# Shaping a minibinder against a CBS-domain protein

An arginine, long, flexible and positively charged, sits in a loop of our target, a putative signal transduction protein with CBS domains from Synergistales. Just beyond it come an aspartate and a short strand whose backbone can pair with a partner's.

Target sequence: MRIADVMDRDLTALTVDSTLGEAIEVLSRHGLTGVPVVDDQLRLVGFLSEQDIVRAALPGYFEYLQDSFVIPDFGQFQNRLRRVSLERVEKYMVRKVISFQEDDSDFYVAMTLIKHNIKRAPVVLDGILAGMVNRADLLERIMCDELNGQA

Starting binder, 94 residues: MEELKKKLEEIAKEILPDNTVIEKLEVYEEDGNVITVELTFRKDGKLYDLTISLWYKKNGKSFRIRSTEKDLVGKMIFRLRDKFLKAIMEYAKQ

Co-folded model of the target and the binder:
Amino acid sequence: MRIADVMDRDLTALTVDSTLGEAIEVLSRHGLTGVPVVDDQLRLVGFLSEQDIVRAALPGYFEYLQDSFVIPDFGQFQNRLRRVSLERVEKYMVRKVISFQEDDSDFYVAMTLIKHNIKRAPVVLDGILAGMVNRADLLERIMCDELNGQA
Amino acid sequence: MEELKKKLEEIAKEILPDNTVIEKLEVYEEDGNVITVELTFRKDGKLYDLTISLWYKKNGKSFRIRSTEKDLVGKMIFRLRDKFLKAIMEYAKQ
Repeated sequence: MRIADVMDRDLTALTVDSTLGEAIEVLSRHGLTGVPVVDDQLRLVGFLSEQDIVRAALPGYFEYLQDSFVIPDFGQFQNRLRRVSLERVEKYMVRKVISFQEDDSDFYVAMTLIKHNIKRAPVVLDGILAGMVNRADLLERIMCDELNGQA
Repeated sequence: MEELKKKLEEIAKEILPDNTVIEKLEVYEEDGNVITVELTFRKDGKLYDLTISLWYKKNGKSFRIRSTEKDLVGKMIFRLRDKFLKAIMEYAKQ
């Protein structure tokens, strides 16, 4: 089955001129852990996750210390988060986005999501954001294959 | 707001096939920072809903798109959504 036949067309997205503060609001408002970022032509240009936002608010050396359990100072993290919240998402978003084409098979997409430990990813049509796919929906679709019209 | 509604009506008539009936097209602004467009149309006896909300008065923009019909596939709905969102964004720049 083509991924375009099973993808979620309900979308939440940011534009490149969105701020990290707006990204946080969008993630919280919709219960999301990441959102696609699009340009003025609605082309997929990035993906911003809560991990990317947290990383932006942490000191650079935190990555160096992460083989031990270290909780950053709350006041420092809060101040840094407030500061970066005014910056544009394009500065912190992932640009090499794992995404799929409309003609990709659902099995290929499922295996790729599993391989990269990704729960959700964008689907594009000619580079333009068309939908989202997640592992749970793919599993349900595969289970119900060829019985969709009878349910 | 009437200008935007007329533009969206033109886009819908251009993209939707002749056997499509537009049941509802509403455009409204909430709290001075969210523009919402609601479109309901009927094709082949089936109702389709498309809702687009654009948040636009903060330091950037974000949008949400909802559709009640998940088995809609094809370039028509994609083009309609794409052109609607672009028109809403253009209006919000004013």

All structures and binding effects described here come from computation, and none has been measured.

In the starting model, the binder's strand 4 runs alongside target L11, A13 and T15, while its helix 2 rests against target L42, L125, I128 and A130. A script chooses the substitutions, and each candidate is made from and compared with the working design, the best one so far.

## 1. What does I77→F do in helix 2?

Prediction: I77→F scores above the starting binder. The isoleucine has no lasting contact with the target, whereas the phenylalanine just grazes target R9. A flat ring can lie favorably against an arginine, which may help, though the contact is thin evidence. F77 joins the working design.

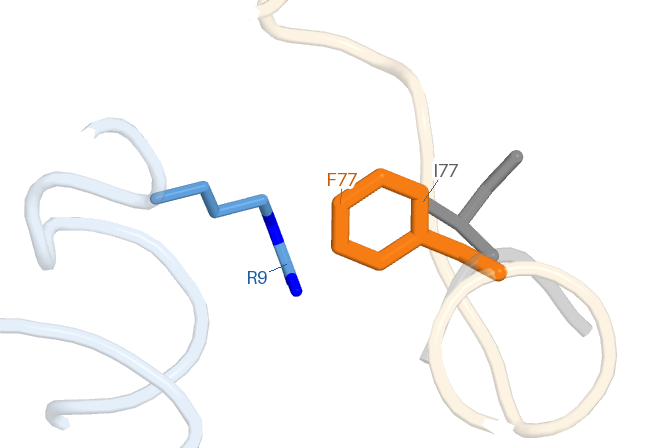
I77→F beside target R9, with the old side chain in gray, the new one in orange and target residues in blue. Here and below, any dashes link polar atoms that lie close in one sampled model; the text goes by what most predictions agree on, which may be fewer bonds.

## 2. How does R81→L + D82→T fare?

Prediction: The pair scores below the working design and is dropped. Binder R81 hydrogen-bonds to the backbone of target L129, which leucine's side chain cannot do. Threonine at 82 keeps the aspartate's contact with target L42. The lost bond is a possible cause, but this candidate cannot separate the two substitutions.

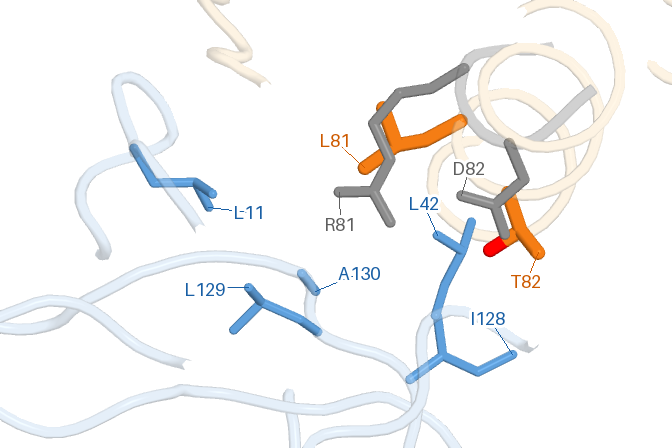
R81→L + D82→T with target L11, L42, I128, L129 and A130.

## 3. What happens with S67→N in strand 4?

Prediction: S67→N scores about level with the working design. Both residues bond to target D10 through their backbone, and the longer side chain adds no bond here. Binder R66 also loses its contact with D10. Serine stays.

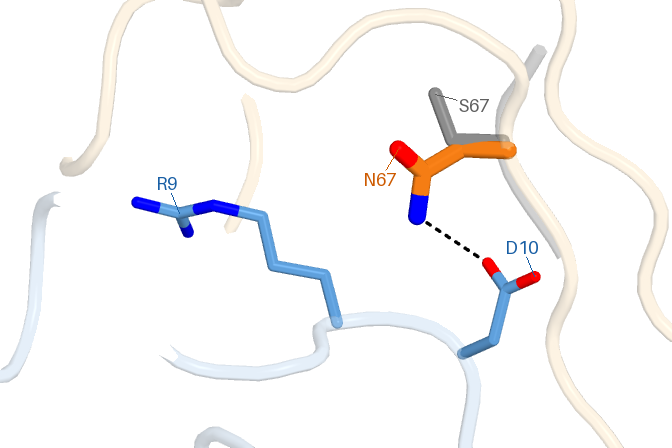
S67→N near target R9 and D10.

## 4. What does K61→M bring to strand 4?

Prediction: K61→M scores far above the working design and is adopted. Methionine keeps the lysine's backbone pairing with target T15 and its bond to S18, and adds another backbone bond to T15. Elsewhere, binder F78 gains contact with target M7 and R9. Since position 61 binds through its main chain, shedding the charged side chain may let the strand settle more snugly.

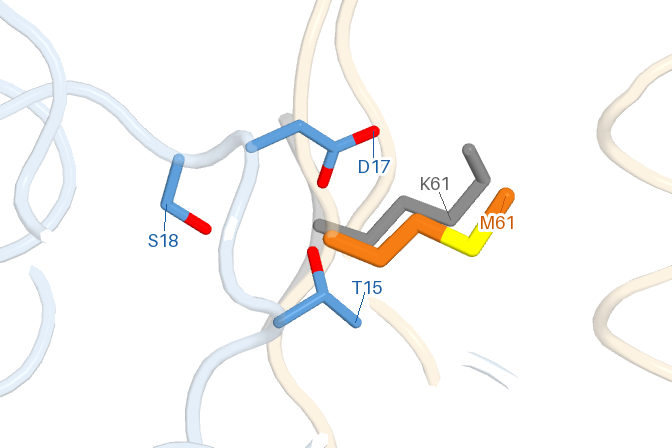
K61→M alongside target T15, D17 and S18.

## 5. How does the charge reversal R81→E play out?

Prediction: The score hardly moves with R81→E. Arginine bonds to the backbone of target L129 and A130, while glutamate finds no stable partner. Binder R64 gains a salt bridge to target D10, which might compensate, although other contacts disappear too. R81 remains, but its bonds look dispensable at this stage.

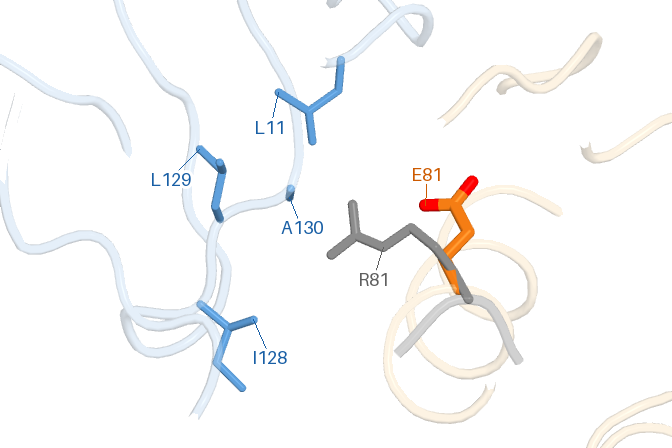
R81→E facing target L11, I128, L129 and A130.

## 6. What follows from W55→L in strand 3?

Prediction: W55→L scores much like the working design. The broad tryptophan ring lies against target R29 and H30, and the smaller leucine holds neither. That suggests this patch contributes little to predicted binding. W55 is retained.

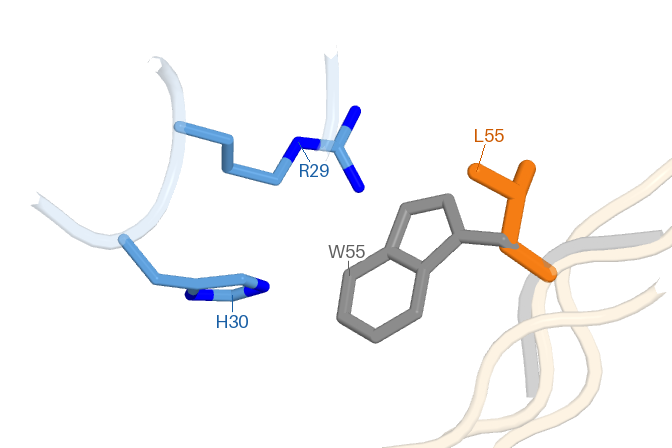
W55→L near target R29 and H30.

## 7. Where does N59→E + M61→A leave the design?

Prediction: This candidate scores roughly even and is not carried forward. In a binder loop, N59 only brushes target D17, T19 and R88, while glutamate forms a salt bridge with R88. Alanine at 61 preserves all of methionine's backbone bonds to target T15 and S18. This fits the idea that 61 needs no long side chain, though the two changes could offset each other.

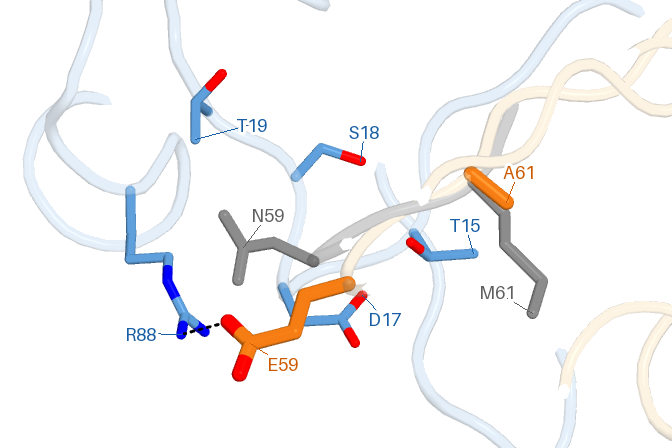
N59→E + M61→A with target T15, D17, S18, T19 and R88.

## 8. What comes of N59→K + E69→M in the loops?

Prediction: Together, N59→K + E69→M score above the working design, and both are kept. Lysine rests against target T19, firmer than asparagine's glancing contact, despite bringing its positive charge near target R88. E69 has no regular partner, but M69 bonds through its backbone to target R9, as binder L72 now does too. A better-seated loop around R9 is a plausible reason, but neither substitution is tested alone.

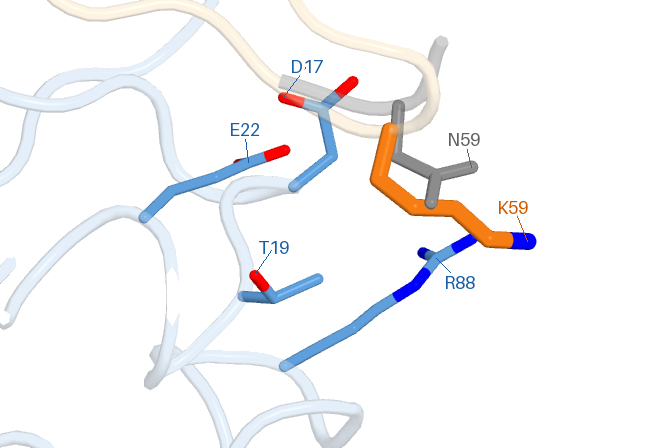
N59→K among target D17, T19, E22 and R88.

## 9. How does helix 2 respond to F78→V?

Prediction: F78→V scores below the working design. Phenylalanine nestles against target M7 and A130, whereas valine only skims A130 and E102. The bonds from binder M69 and L72 to target R9 also vanish. Valine is probably too short to fill this hydrophobic patch, so F78 stays.

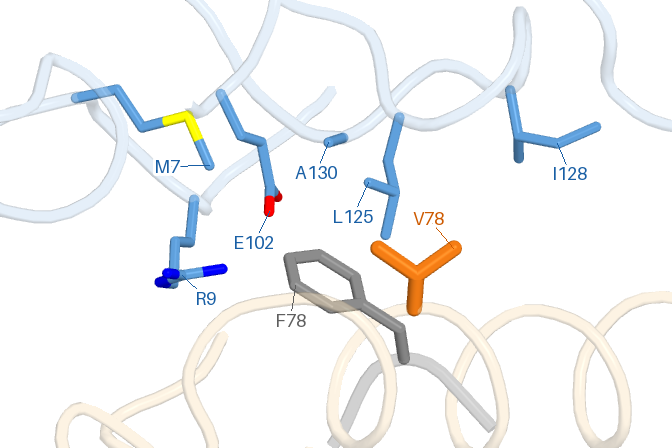
F78→V with target M7, R9, E102, L125, I128 and A130.

## 10. What does K70→Q do in the loop after strand 4?

Prediction: K70→Q makes little difference to the score and is set aside. Lysine lightly touches target R9, and glutamine makes no persistent contact. The bonds from binder M69 and L72 to R9 are lost as well. Removing a positive charge beside an arginine might offset that, but the contacts do not settle it.

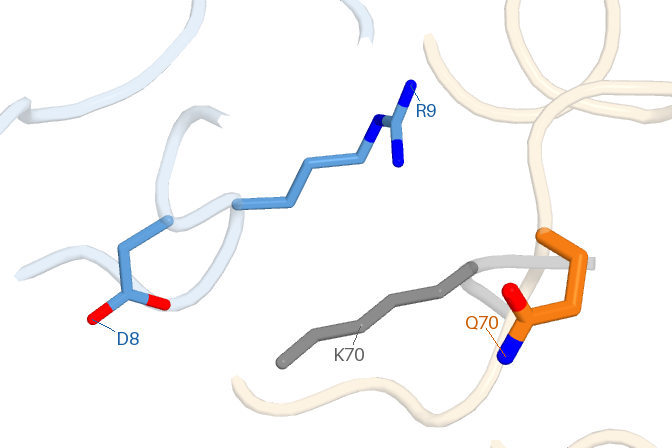
K70→Q near target D8 and R9.

## 11. How do S67→N + K70→Q behave together?

Prediction: The combination scores above the working design and replaces it. N67 keeps serine's backbone bond to target D10 and adds a side-chain bond. Where lysine only grazes target R9, Q70 lies against it and bonds to the backbone of target D5 and M7.

Amide side chains both donate and accept hydrogen bonds, which suits this polar stretch. Neither substitution helped alone, so they may cooperate, although S67→N was tested on an earlier design.

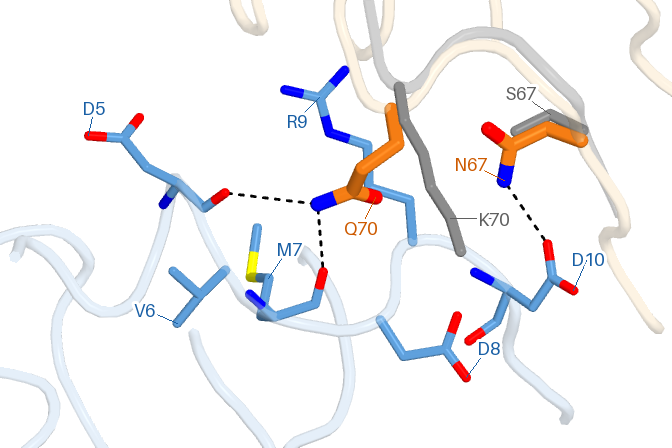
S67→N + K70→Q beside target D5, M7, R9 and D10.

## 12. What is the effect of K75→R + K86→L?

Prediction: The pair scores on a par with the working design, which stays unchanged. In helix 2, R75 forms salt bridges with target E102 and D126, where lysine has no steady contact. L86 leans on target L42 just as lysine does. Exposed salt bridges compete with water, which may be why these bring no evident gain.

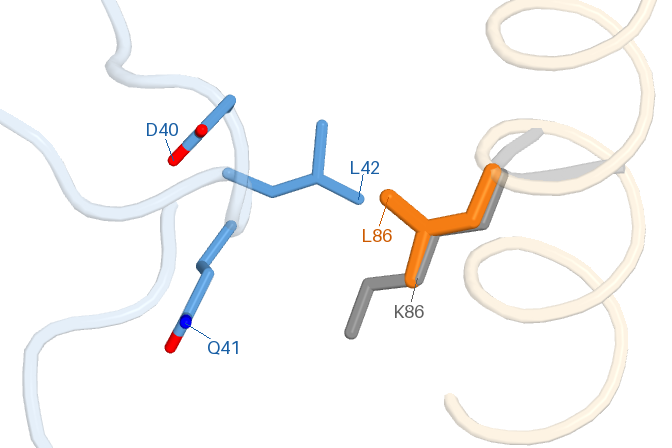
K86→L next to target D40, Q41 and L42.

## 13. What happens with V34→E in strand 2?

Prediction: V34→E scores below the working design and is discarded. Neither residue engages the target, although binder Q70 trades its backbone partner D5 for R9 on the target. The contacts offer no clear explanation. Valine favors strands more than glutamate does, so the cost may lie in the binder's own fold.

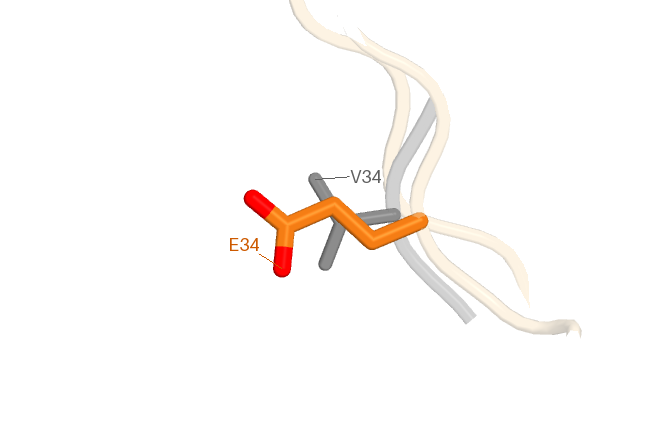
V34→E, with no target residue close enough to be drawn.

## 14. How does R81→Q compare?

Prediction: R81→Q scores below the working design, so arginine stays. Glutamine gives up the bonds to the backbone of target L129 and A130 and only brushes L11 and A130. Binder N67 also loses its side-chain bond to target D10, and M69 its bond to R9. Glutamate was tolerated here earlier, so R81 may matter more now that the loop has changed.

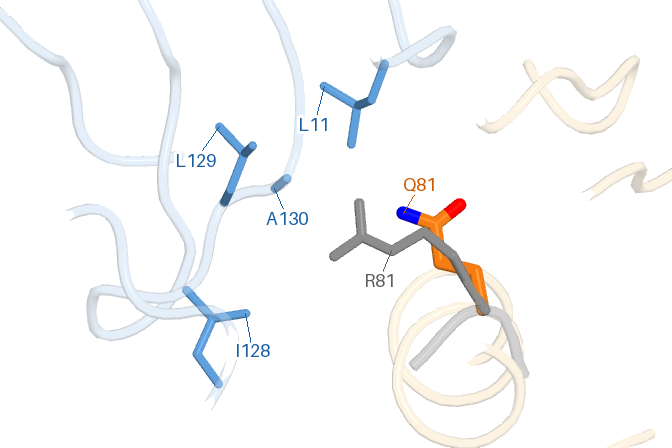
R81→Q with target L11, I128, L129 and A130.

## 15. What does F78→L + R81→E do to helix 2?

Prediction: This pair scores far below the working design and is rejected. Leucine keeps contact with target A130 but exchanges M7 for L125. Glutamate loses arginine's bonds to target L129 and A130 and merely grazes R9. Binder F77 also comes away from target R9, and N67 loses its side-chain bond to D10. Changing both helix positions may unsettle the neighboring loop, though the share of each is unknown.

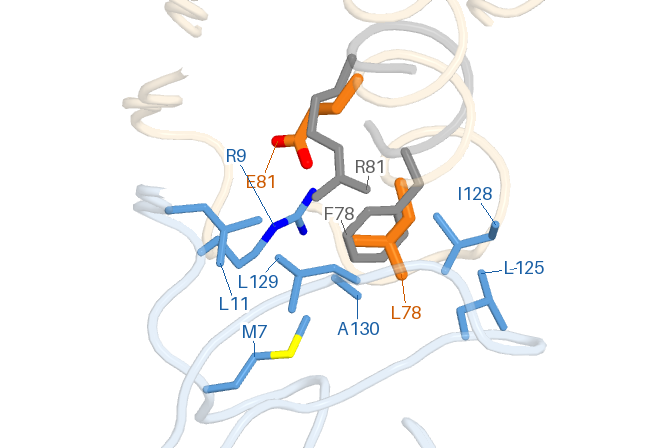
F78→L + R81→E amid target M7, R9, L125, L129 and A130.

## 16. What changes with R64→H in strand 4?

Prediction: R64→H scores about the same as the working design. Histidine reproduces arginine's hydrogen bond to target T12 and its contact with H30, and adds a bond to the backbone of L11. Either polar side chain seems able to do this job, and R64 is left in place.

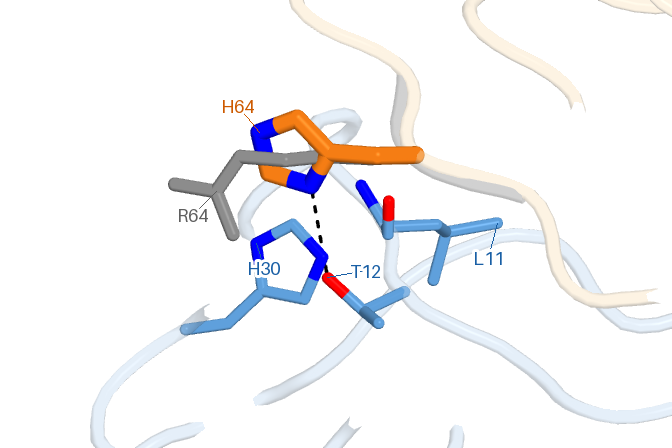
R64→H beside target L11, T12 and H30.

## 17. How does F63→Y + K75→R turn out?

Prediction: The score is essentially unchanged, and neither substitution is kept. Tyrosine preserves the backbone pairing with target A13 and the contacts with L11 and A13, but loses phenylalanine's reach to V38 and L42. Its hydroxyl has little obvious use among these nonpolar residues. R75, like the lysine it replaces, holds no target partner this time, so its earlier salt bridges look unreliable.

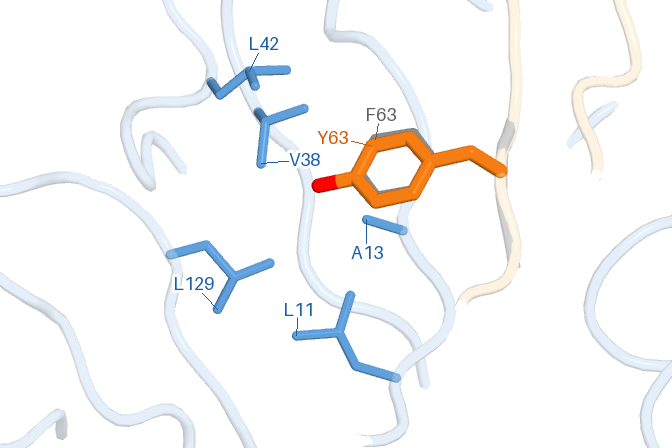
F63→Y with target L11, A13, V38, L42 and L129.

## 18. What results from K58→G + I88→M?

Prediction: K58→G + I88→M scores close to the working design and is not adopted. Neither binder position keeps a target contact before or after, which fits the flat result, even though binder Q70 loses its bond to target D5.

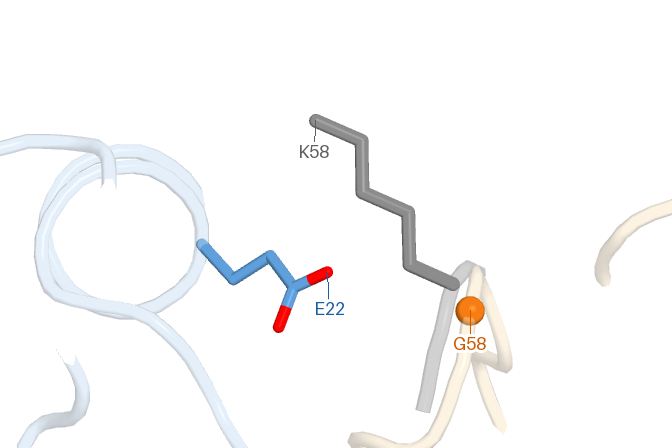
K58→G near target E22.

## What does this target want from a binder?

The best design is candidate 11, carrying N59→K + K61→M + S67→N + E69→M + K70→Q + I77→F. It scores far above the start, and its interface is predicted with confidence.

Final binder: MEELKKKLEEIAKEILPDNTVIEKLEVYEEDGNVITVELTFRKDGKLYDLTISLWYKKKGMSFRIRNTMQDLVGKMFFRLRDKFLKAIMEYAKQ

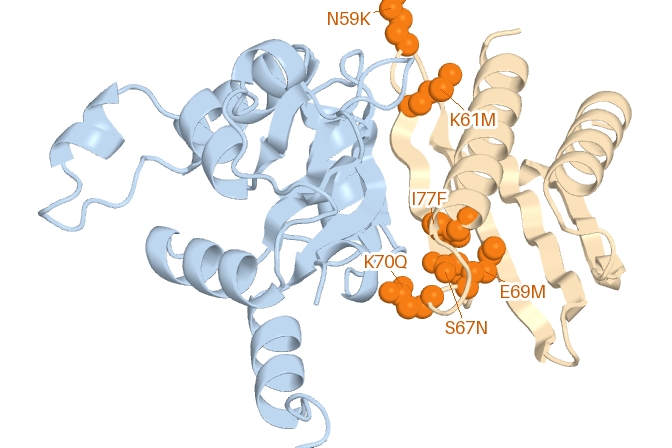
The final complex, with the target in pale blue, the binder in pale orange and side chains that differ from the start as orange spheres.

The predictions favor a strand whose backbone at binder positions 61, 63 and 65 pairs with target T15, A13 and L11. They prefer methionine to lysine at 61, with alanine also tolerated in a paired change. An aromatic ring at 63 covers target L11 and A13, and arginine or histidine serves at 64.

Around target R9 and D10, they favor the amides N67 and Q70 together, backbone bonds from binder 69 and 72, and phenylalanine at 77. M69 and K59 earn their place only as a pair. In helix 2, the models prefer a large ring at 78 against target M7 and A130 and, in the final setting, arginine at 81 to reach the backbone of target L129 and A130. Binder 82, 85, 86 and 89 surround target L42.

The changes to avoid, on these predictions, are shrinking F78, replacing R81 once the loop is in place, and putting glutamate at binder position 34. Extra salt bridges at the edge of the interface bring no clear predicted gain.